Designing a nanobody against a Halogranum DUF7344 domain-containing protein

The target is a DUF7344 domain-containing protein from Halogranum: MNSAFQTGHGDDASDLTRDDISADALDTMFDVLSADRRRHTLQYLVETDATVPLSKLAAAVATAEAGESSASTDAQQQVAIDLHHRHLPKLADEGLISYDVDANLTTVTETGRKFDTVRTSLLENML

The starting nanobody, numbered sequentially along its chain: QVQLQESGGGLVQPGGSLRLSCAASGTTLSGGAHGWYRQAPGKERELVASINFLGFTDYAESVEGRFTISRDNVKNTLYLQMNSLKPEDTAMYYCRDNRSNSWGQGTQVTVSS

Here is the predicted structure of the unmutated complex.
């Protein structure tokens, strides 16, 4: 962004531009998007637009990974463990979600919501 | 080792402006997520503004339209521009690096006649 205080005139004109993206930011973006589980997590949290317990999130993500059929209890438990230890901390570290580790509650942040539009746009432009 | 140093606080009249700075070492701001928080006496620390690795920002409702978070990747410094300051903005202001969960020592902002 060439001016930090300019008022934008298009929808989200200040959110993302080619000139504002550092190599470090691109590396982070690709790292976040590289895991199917993180993509499903972001999509679910954006669509739900509410605080979600880990168990409910894990069930939804496990179901999405399995297609339209429900996921087994074992699969849900494995997803919950992986989310808790790997994916949710990573998403929180990058500011995309808020994760209360003690309460096992997650929600997408506004910056996470804006970031998820990058994922959606990428998929739309690849088809 | 991540170190964060806030500056730019002070005493200002209602309606005035201040720009807070947070100089970072031991981490590069350009690829990460950071935030400004504040804590008034007797209250819990609250998020004021955040910026993620792509430059997307978010603000507390109480400061929306008045405060602007930004960063300068060359100086490795996070900023909070605070305009139209109100007495309710009086607090100790802290910057945070999300990945390391590191905090600065804070800078005091006092909005008073």
């Amino acid at each position: 962004m060439n001016s930090a205080f300019q008022t934008g005139h298009g929808d989200d004109a200040s959110d993302l531009t080619r000139d504002d993206i550092s190599a470090d930011a691109l590396d982070t973006m690709f790292d976040v998007l590289s895991a199917d589980r993180r993509r499903h997590t972001l999509q679910y949290l954006v669509e739900t637009d509410a605080t979600v317990p880990l168990s409910k999130l894990a069930a939804a993500v496990a179901t999405a990974e399995a297609g339209e059929s429900s996921a087994s209890t074992d699969a849900q438990q494995q997803v919950a463990i992986d989310l808790h230890h790997r994916h949710l901390p990573k998403l929180a570290d990058e500011g995309l979600i808020s994760y209360d580790v003690d309460a096992n509650l997650t929600t997408v942040t506004e910056t996470g919501r804006k970031f998820d539009t990058v994922r959606t746009s990428l998929l739309e432009n690849m088809l | 080792q991540v170190q964060l140093q806030e500056s730019g606080g002070g005493l200002v009249q209602p309606g005035g402006s201040l720009r807070l700075s947070c100089a970072a070492s031991g981490t590069t701001l350009s690829g990460g997520a950071h935030g400004w928080y504040r804590q008034a006496p007797g209250k819990e620390r609250e998020l004021v503004a955040s910026i993620n690795f792509l430059g997307f920002t978010d603000y507390a409702e109480s400061v929306e339209g008045r405060f602007t978070i930004s960063r300068d990747n060359v100086k490795n410094t996070l900023y909070l521009q605070m305009n139209s300051l109100k007495p309710e903005d009086t607090a100790m202001y802290y910057c945070r690096d999300n990945r390391s969960n590191s905090w600065g020592q804070g800078t005091q902002v006092t909005v008073s006649s």

All structures here are computed models, and all binding outcomes are predictions drawn from them, not measurements.

Round 1. N98L replaces a binder CDR3 asparagine that rests against target D93. The predicted outcome for engagement of the target is an improvement, and N98L enters the baseline. The leucine only grazes target A92, D93 and G95, and binder G31 loses its backbone hydrogen bond to target T28, so the contacts do not explain the gain.

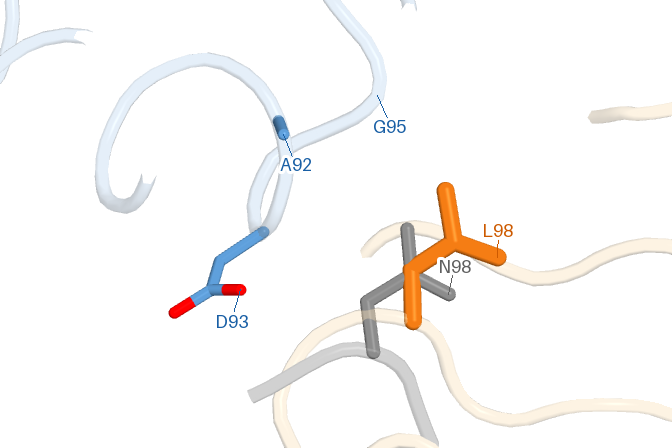
N98L beside target A92, D93 and G95, with the old side chain gray, the new one orange and target residues blue. Only one of the repeated predictions is pictured each time, with dashes for its possible hydrogen bonds; the text follows the consensus of the predictions, so the two can differ.

Round 2. F53I and R99A come together. In CDR2, F53 sits among target A25, T28, M29, E94, L96 and F115. In CDR3, R99 hydrogen-bonds to target T28 and the D93 backbone, and forms a salt bridge with E94. The modeled interaction suffers greatly, and both are dropped. No reliable pose emerges. Losing either the aromatic ring or the positive charge could be responsible.

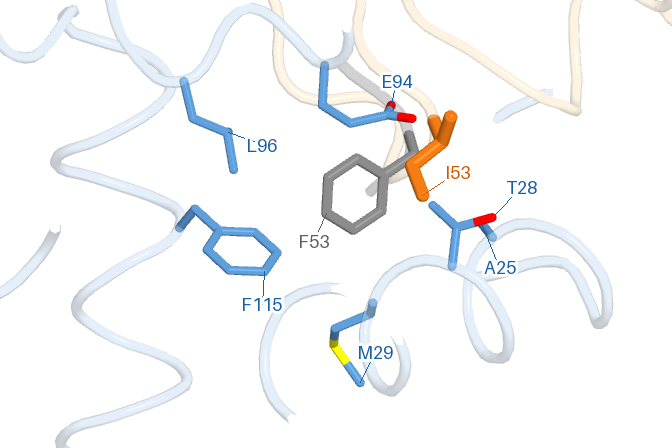
F53I with target A25, T28, M29, E94, L96 and F115.

Round 3. T57V changes a CDR2 residue whose backbone hydrogen-bonds to target K114. The binder is now expected to bind less readily, so T57 stays. The backbone bond survives this exchange of a hydroxyl for a methyl group, leaving the loss unexplained by contacts.

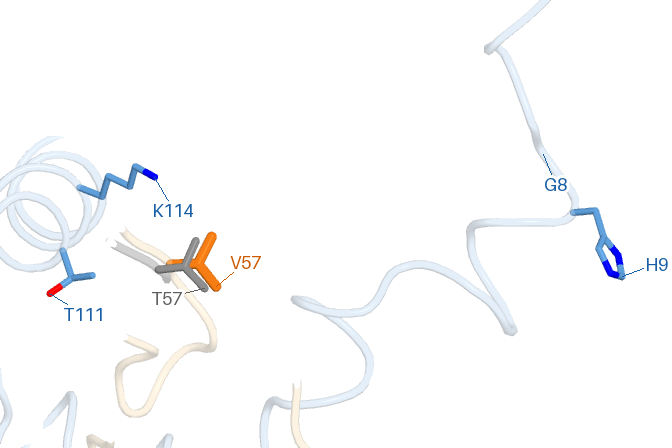
T57V near target T111 and K114.

Round 4. A33S adds a hydroxyl to a CDR1 alanine lying against target E94. The variant is predicted to perform far worse than the baseline and is discarded. Serine keeps the contact and adds hydrogen bonds to E94, including its backbone. These may fail to repay the cost of stripping water from polar groups in a tight space.

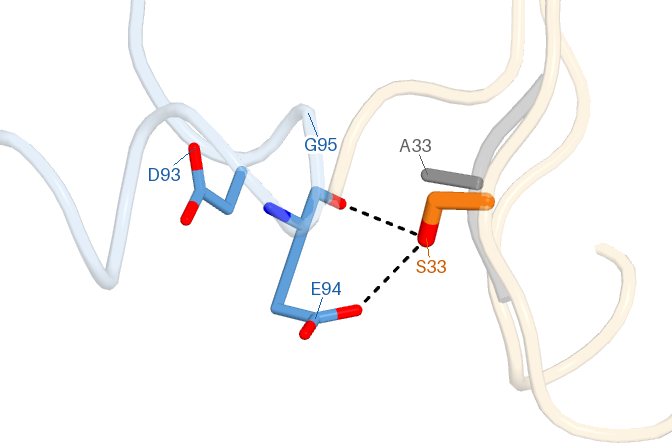
A33S beside target D93, E94 and G95.

Round 5. F56N replaces a CDR2 ring that touches target D12, L16, T111, K114, F115 and V118. Relative to the baseline, the variant is predicted to bind far worse, and it is set aside. It cannot be placed with confidence. A small polar amide is probably a poor cover for the nonpolar parts of this surface.

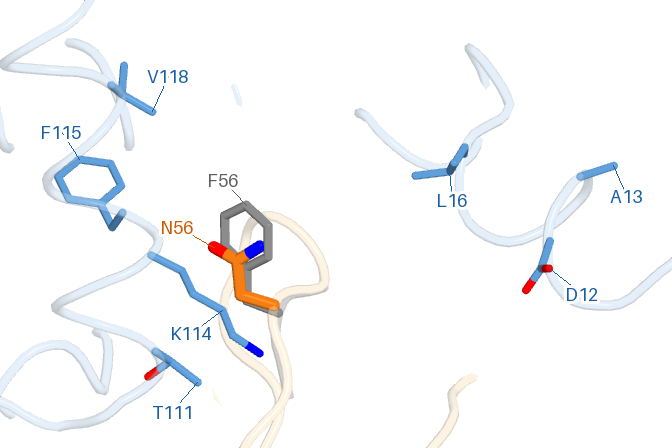
F56N with target L16, T111, K114, F115 and V118.

Round 6. N52I changes a CDR2 asparagine in contact with target T111. The computed outcome is an improvement, and N52I joins N98L in the baseline. Isoleucine touches both G95 and T111 of the target. The pose shifts, restoring hydrogen bonds from binder S30 to target D24 and from the binder G31 backbone to target T28. A branched nonpolar side chain may seat the loops more snugly.

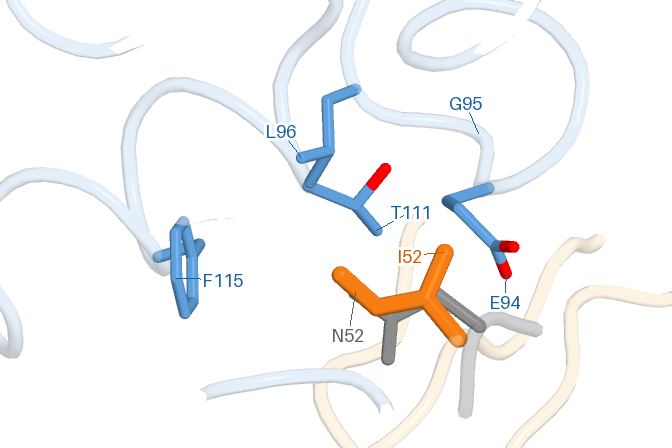
N52I with target G95, L96, T111 and F115.

Round 7. F53Y is paired with R99K. Binder F53 occupies the patch around target M29, L96 and F115, while R99 contacts target D93 and bonds to T28 and E94. The predicted interaction suffers badly, and neither substitution is kept. There is no dependable pose to inspect. Both changes preserve the general chemical class, which suggests that exact shape matters at one or both sites.

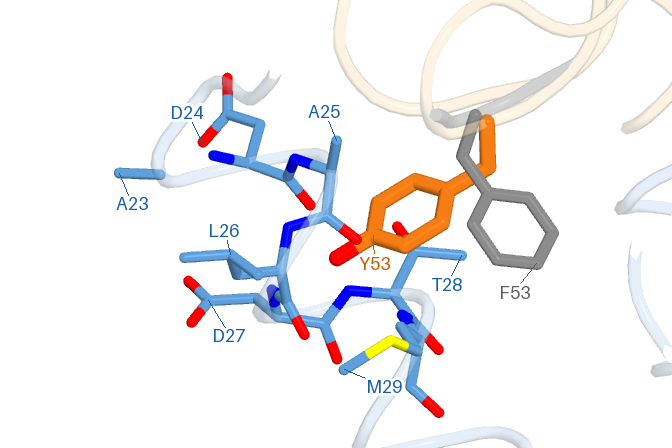
F53Y laid onto the baseline pose, near target A25, T28 and M29.

Round 8. S50G and G55H alter CDR2, where S50 brushes target T111 and G55 has no lasting target contact. The binder is now predicted to bind much less readily, so the baseline stands. The model settles on no clear arrangement. Glycine allows unusual backbone angles, so adding one and removing another might reshape the loop.

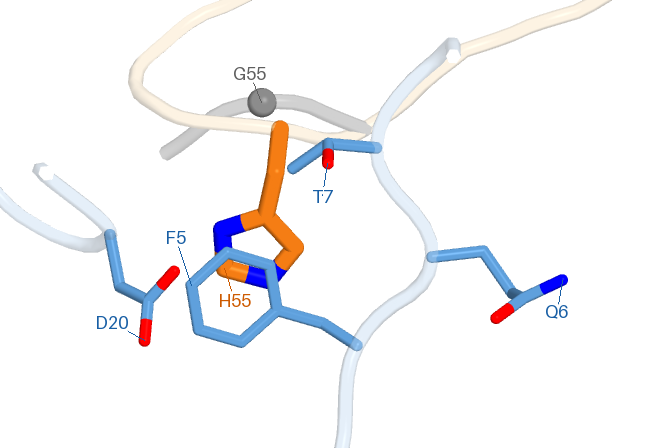
G55H laid onto the baseline pose, near target F5, Q6, T7 and D20.

Round 9. S30K replaces the CDR1 serine that hydrogen-bonds to target D24. In the prediction, the variant performs far worse than the baseline and is rejected. Lysine only skims target D19 and S22, the pose moves, and binder G31 loses its bond to target T28. The long side chain may be hard to accommodate, even with acidic residues nearby.

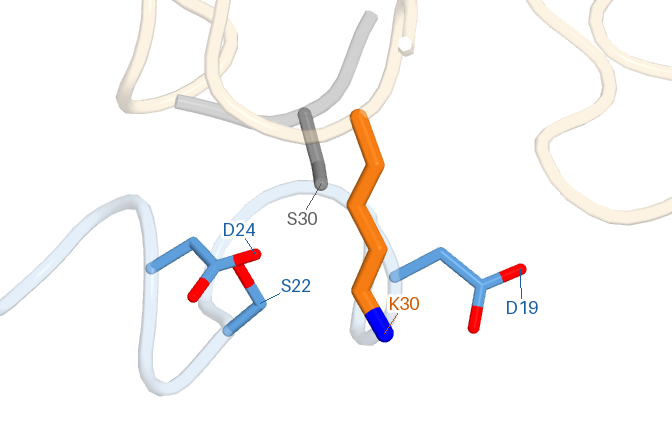
S30K beside target D19, S22 and D24.

Round 10. S30K is combined with G55T, changing the partner of target D24 and a CDR2 glycine without a persistent contact. Relative to the baseline, the pair is expected to bind far worse and is dropped. No trustworthy pose results. Since S30K alone causes a large loss, we learn little about G55T.

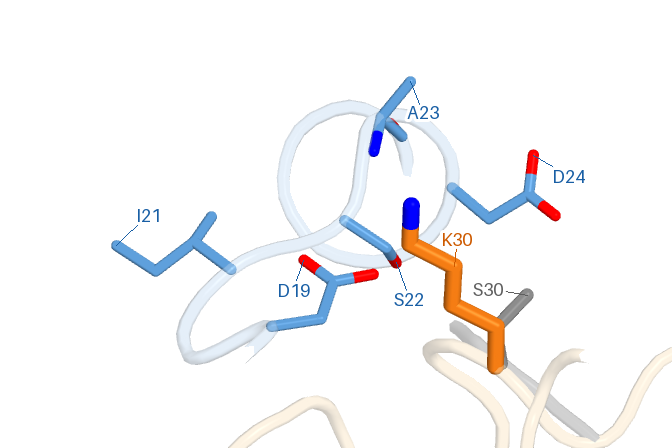
S30K laid onto the baseline pose, near target D19, S22 and D24.

Round 11. D58I replaces a CDR2 aspartate lying against target E110. The predicted outcome is a large loss, and D58 stays. Removing one of two neighboring negative charges might seem helpful, but this site may prefer a polar side chain. Without a reliable pose, that remains a guess.

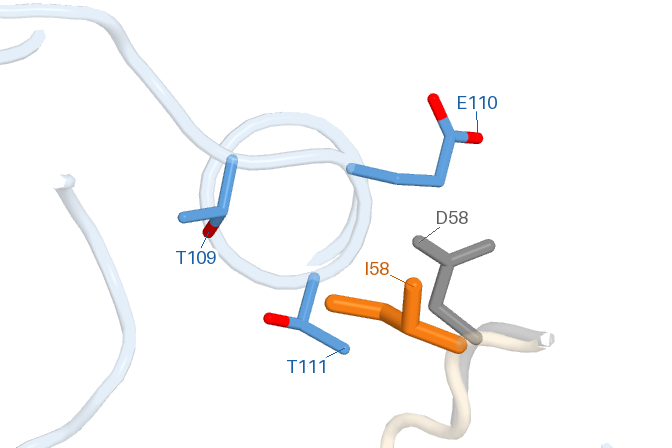
D58I laid onto the baseline pose, near target T109, E110 and T111.

Round 12. F53Y now appears alone, adding a hydroxyl to the ring that contacts target A25, T28, M29, E94, L96 and F115. The modeled interaction suffers severely, and phenylalanine is retained. Tyrosine loses touch with target E94 and L96. Binder I52 trades target G95 for F115, and binder R99 loses its bond to target T28, although binder S30 gains one to target S22. The largely nonpolar pocket seems unable to take the hydroxyl, which could be enough to explain round 7.

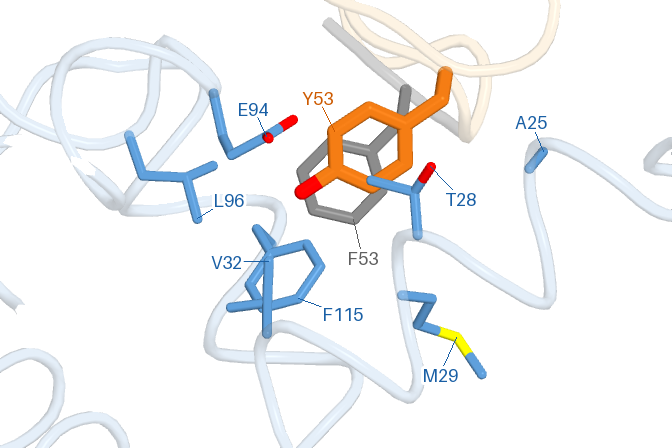
F53Y among target A25, T28, M29, E94, L96 and F115.

Round 13. S30G removes the side chain of the CDR1 serine bonded to target D24. The binder is predicted to bind about as before, and the baseline keeps serine. Glycine makes only glancing contact with target S22 and A25. The D24 bond therefore looks dispensable, and the trouble with lysine more likely lies in its bulk or charge.

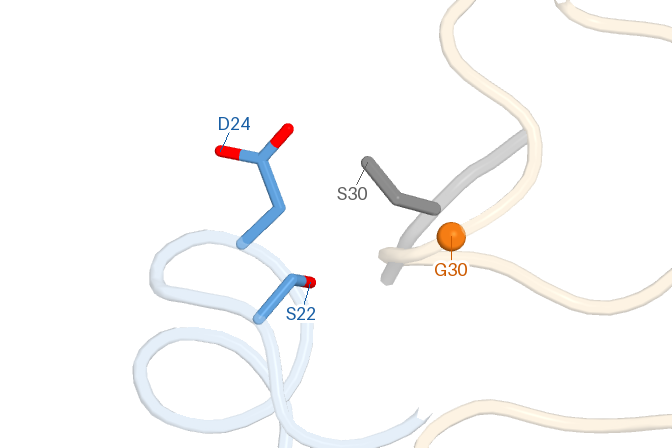
S30G beside target S22 and D24.

Round 14. T27I and F56I come together. T27 in CDR1 has no regular target contact, while F56 in CDR2 now touches target K114, F115 and V118. The variant is predicted to perform better than the baseline, and both substitutions are carried forward. I27 remains out of steady contact, and I56 lies against target T111, K114 and F115. Binder D58 gains a salt bridge to target K114, and binder S30 a hydrogen bond to target S22. Position 56 evidently can do without a ring and may mainly need a nonpolar side chain, but neither substitution can be credited alone.

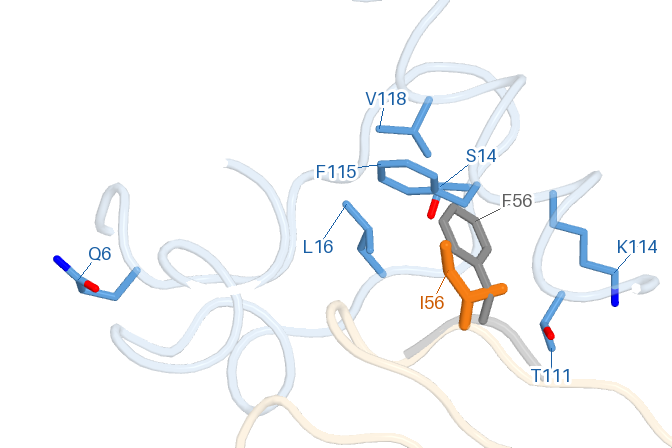
F56I with target T111, K114, F115 and V118.

Round 15. I52V trims a carbon from the CDR2 side chain touching target G95 and T111. Relative to the baseline, it is predicted to bind worse, so I52 stays. Valine reaches the same partners but perhaps fills the space less fully. With round 6, this suggests that both size and nonpolar character count here.

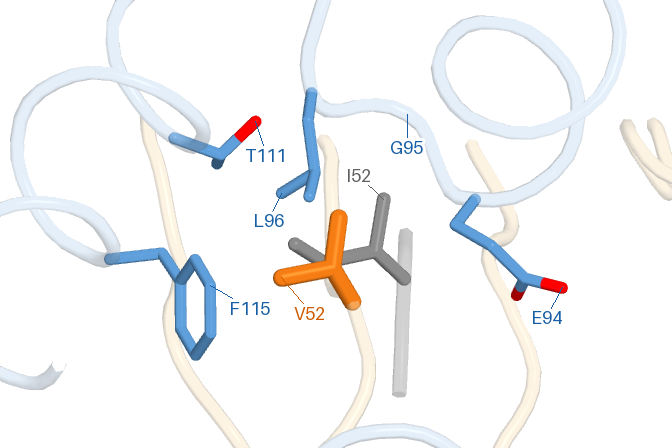
I52V with target G95, L96, T111 and F115.

Round 16. R99K alone replaces the CDR3 arginine that touches target D93, hydrogen-bonds to T28 and pairs with the charge of E94. The computed outcome is a loss, and arginine remains. Lysine keeps only the D93 contact, and binder L98 no longer rests on that residue. Positive charge seems insufficient: arginine's broad guanidinium group can probably span two partners where lysine's amine cannot.

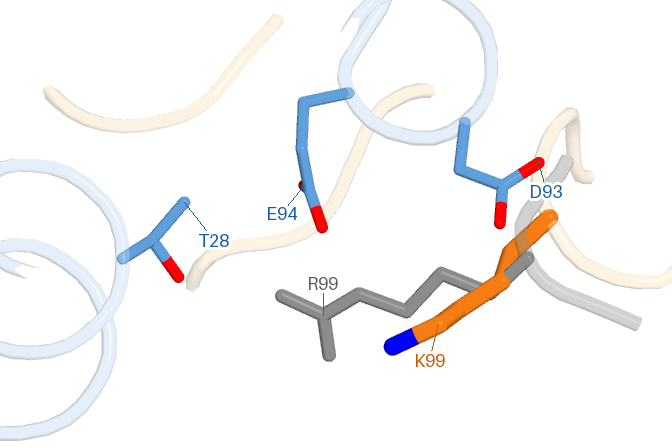
R99K beside target T28, D93 and E94.

Round 17. F53P puts proline in place of the CDR2 ring seated by target M29, L96 and F115. The predicted interaction suffers heavily, and the substitution is discarded. No convincing pose is found. Proline offers less nonpolar surface and constrains the backbone, and either effect could contribute.

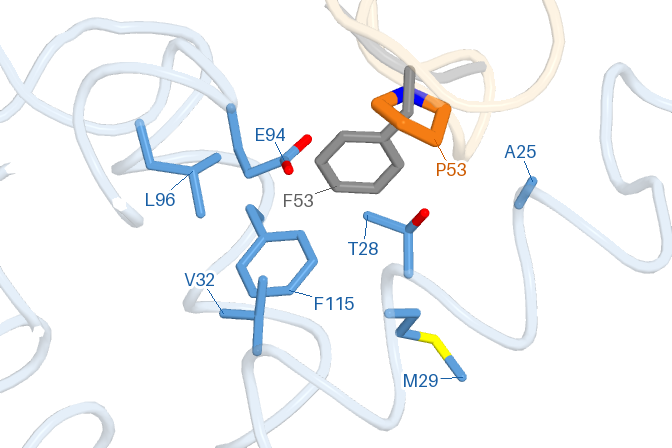
F53P with target T28, M29, L96 and F115.

Round 18. L54G and G55R change neighbors in CDR2, where L54 leans on target M29 and F115 and G55 now grazes target D20. The binder is expected to bind much less readily, and neither is kept. The pose is uncertain, so lost leucine packing and a distorted loop are both possible causes. Each G55 substitution so far has had a companion, leaving its own effect unknown.

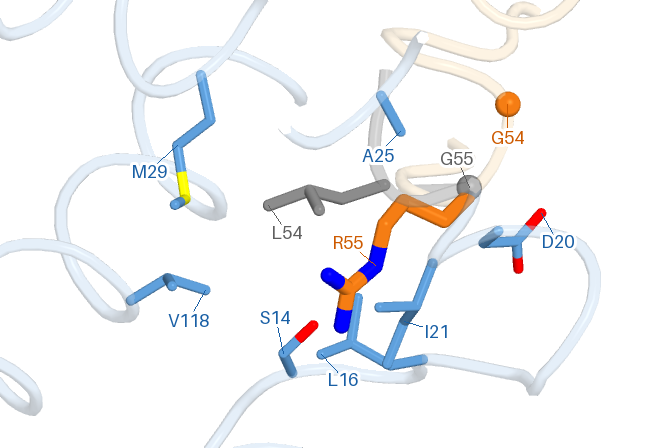
L54G and G55R laid onto the baseline pose, near target D20, A25 and M29.

Round 19. G31V and L98D change the CDR1 glycine whose backbone bonds to target T28 and the CDR3 leucine against target D93. The variant is predicted to perform worse than the baseline and is not adopted. V31 touches target D24 instead, and D98 only brushes target A92, D93 and G95. Binder L54 gains contact with target A25, but binder S30 and R99 lose their respective bonds to target S22 and T28. Crowding at position 31 or charge repulsion at position 98 could be at work.

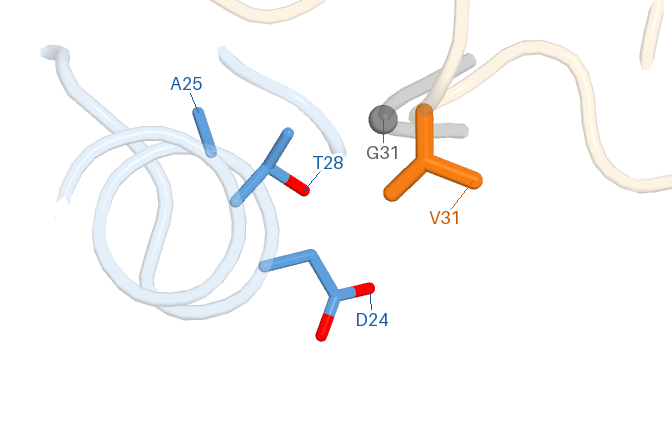
G31V beside target D24, A25 and T28.

The best design is the baseline from round 14, carrying T27I, N52I, F56I and N98L. It has a confidently modeled interface and is predicted to bind far better than the start: QVQLQESGGGLVQPGGSLRLSCAASGITLSGGAHGWYRQAPGKERELVASIIFLGITDYAESVEGRFTISRDNVKNTLYLQMNSLKPEDTAMYYCRDLRSNSWGQGTQVTVSS

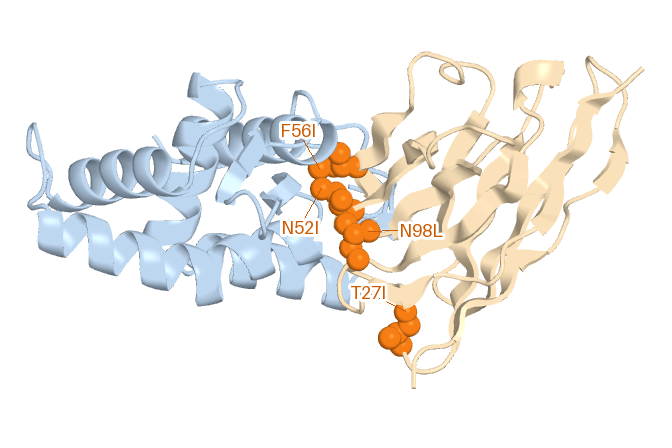
The final complex, with the target pale blue, the binder pale orange and side chains that differ from the start shown as orange spheres.

The predictions favor a nonpolar CDR2 core against the target surface formed by M29, G95, L96, T111 and F115. In the binder, that means phenylalanine at 53, isoleucine in preference to valine or asparagine at 52, and a hydrophobic residue such as isoleucine at 56, with L54 alongside. Around this core they favor arginine at 99 for target T28 and E94, aspartate at 58 near target K114, threonine at 57 and leucine over asparagine at 98. The contacting part of CDR1 does best with small residues: serine or glycine at 30, alanine at 33 and, less certainly, glycine at 31.

The predictions argue against an added hydroxyl at binder position 33 or 53, lysine at 30 or 99, asparagine at 56 and isoleucine at 58. On this target, they appear to reward a close fit more consistently than an extra hydrogen bond or a complementary charge alone.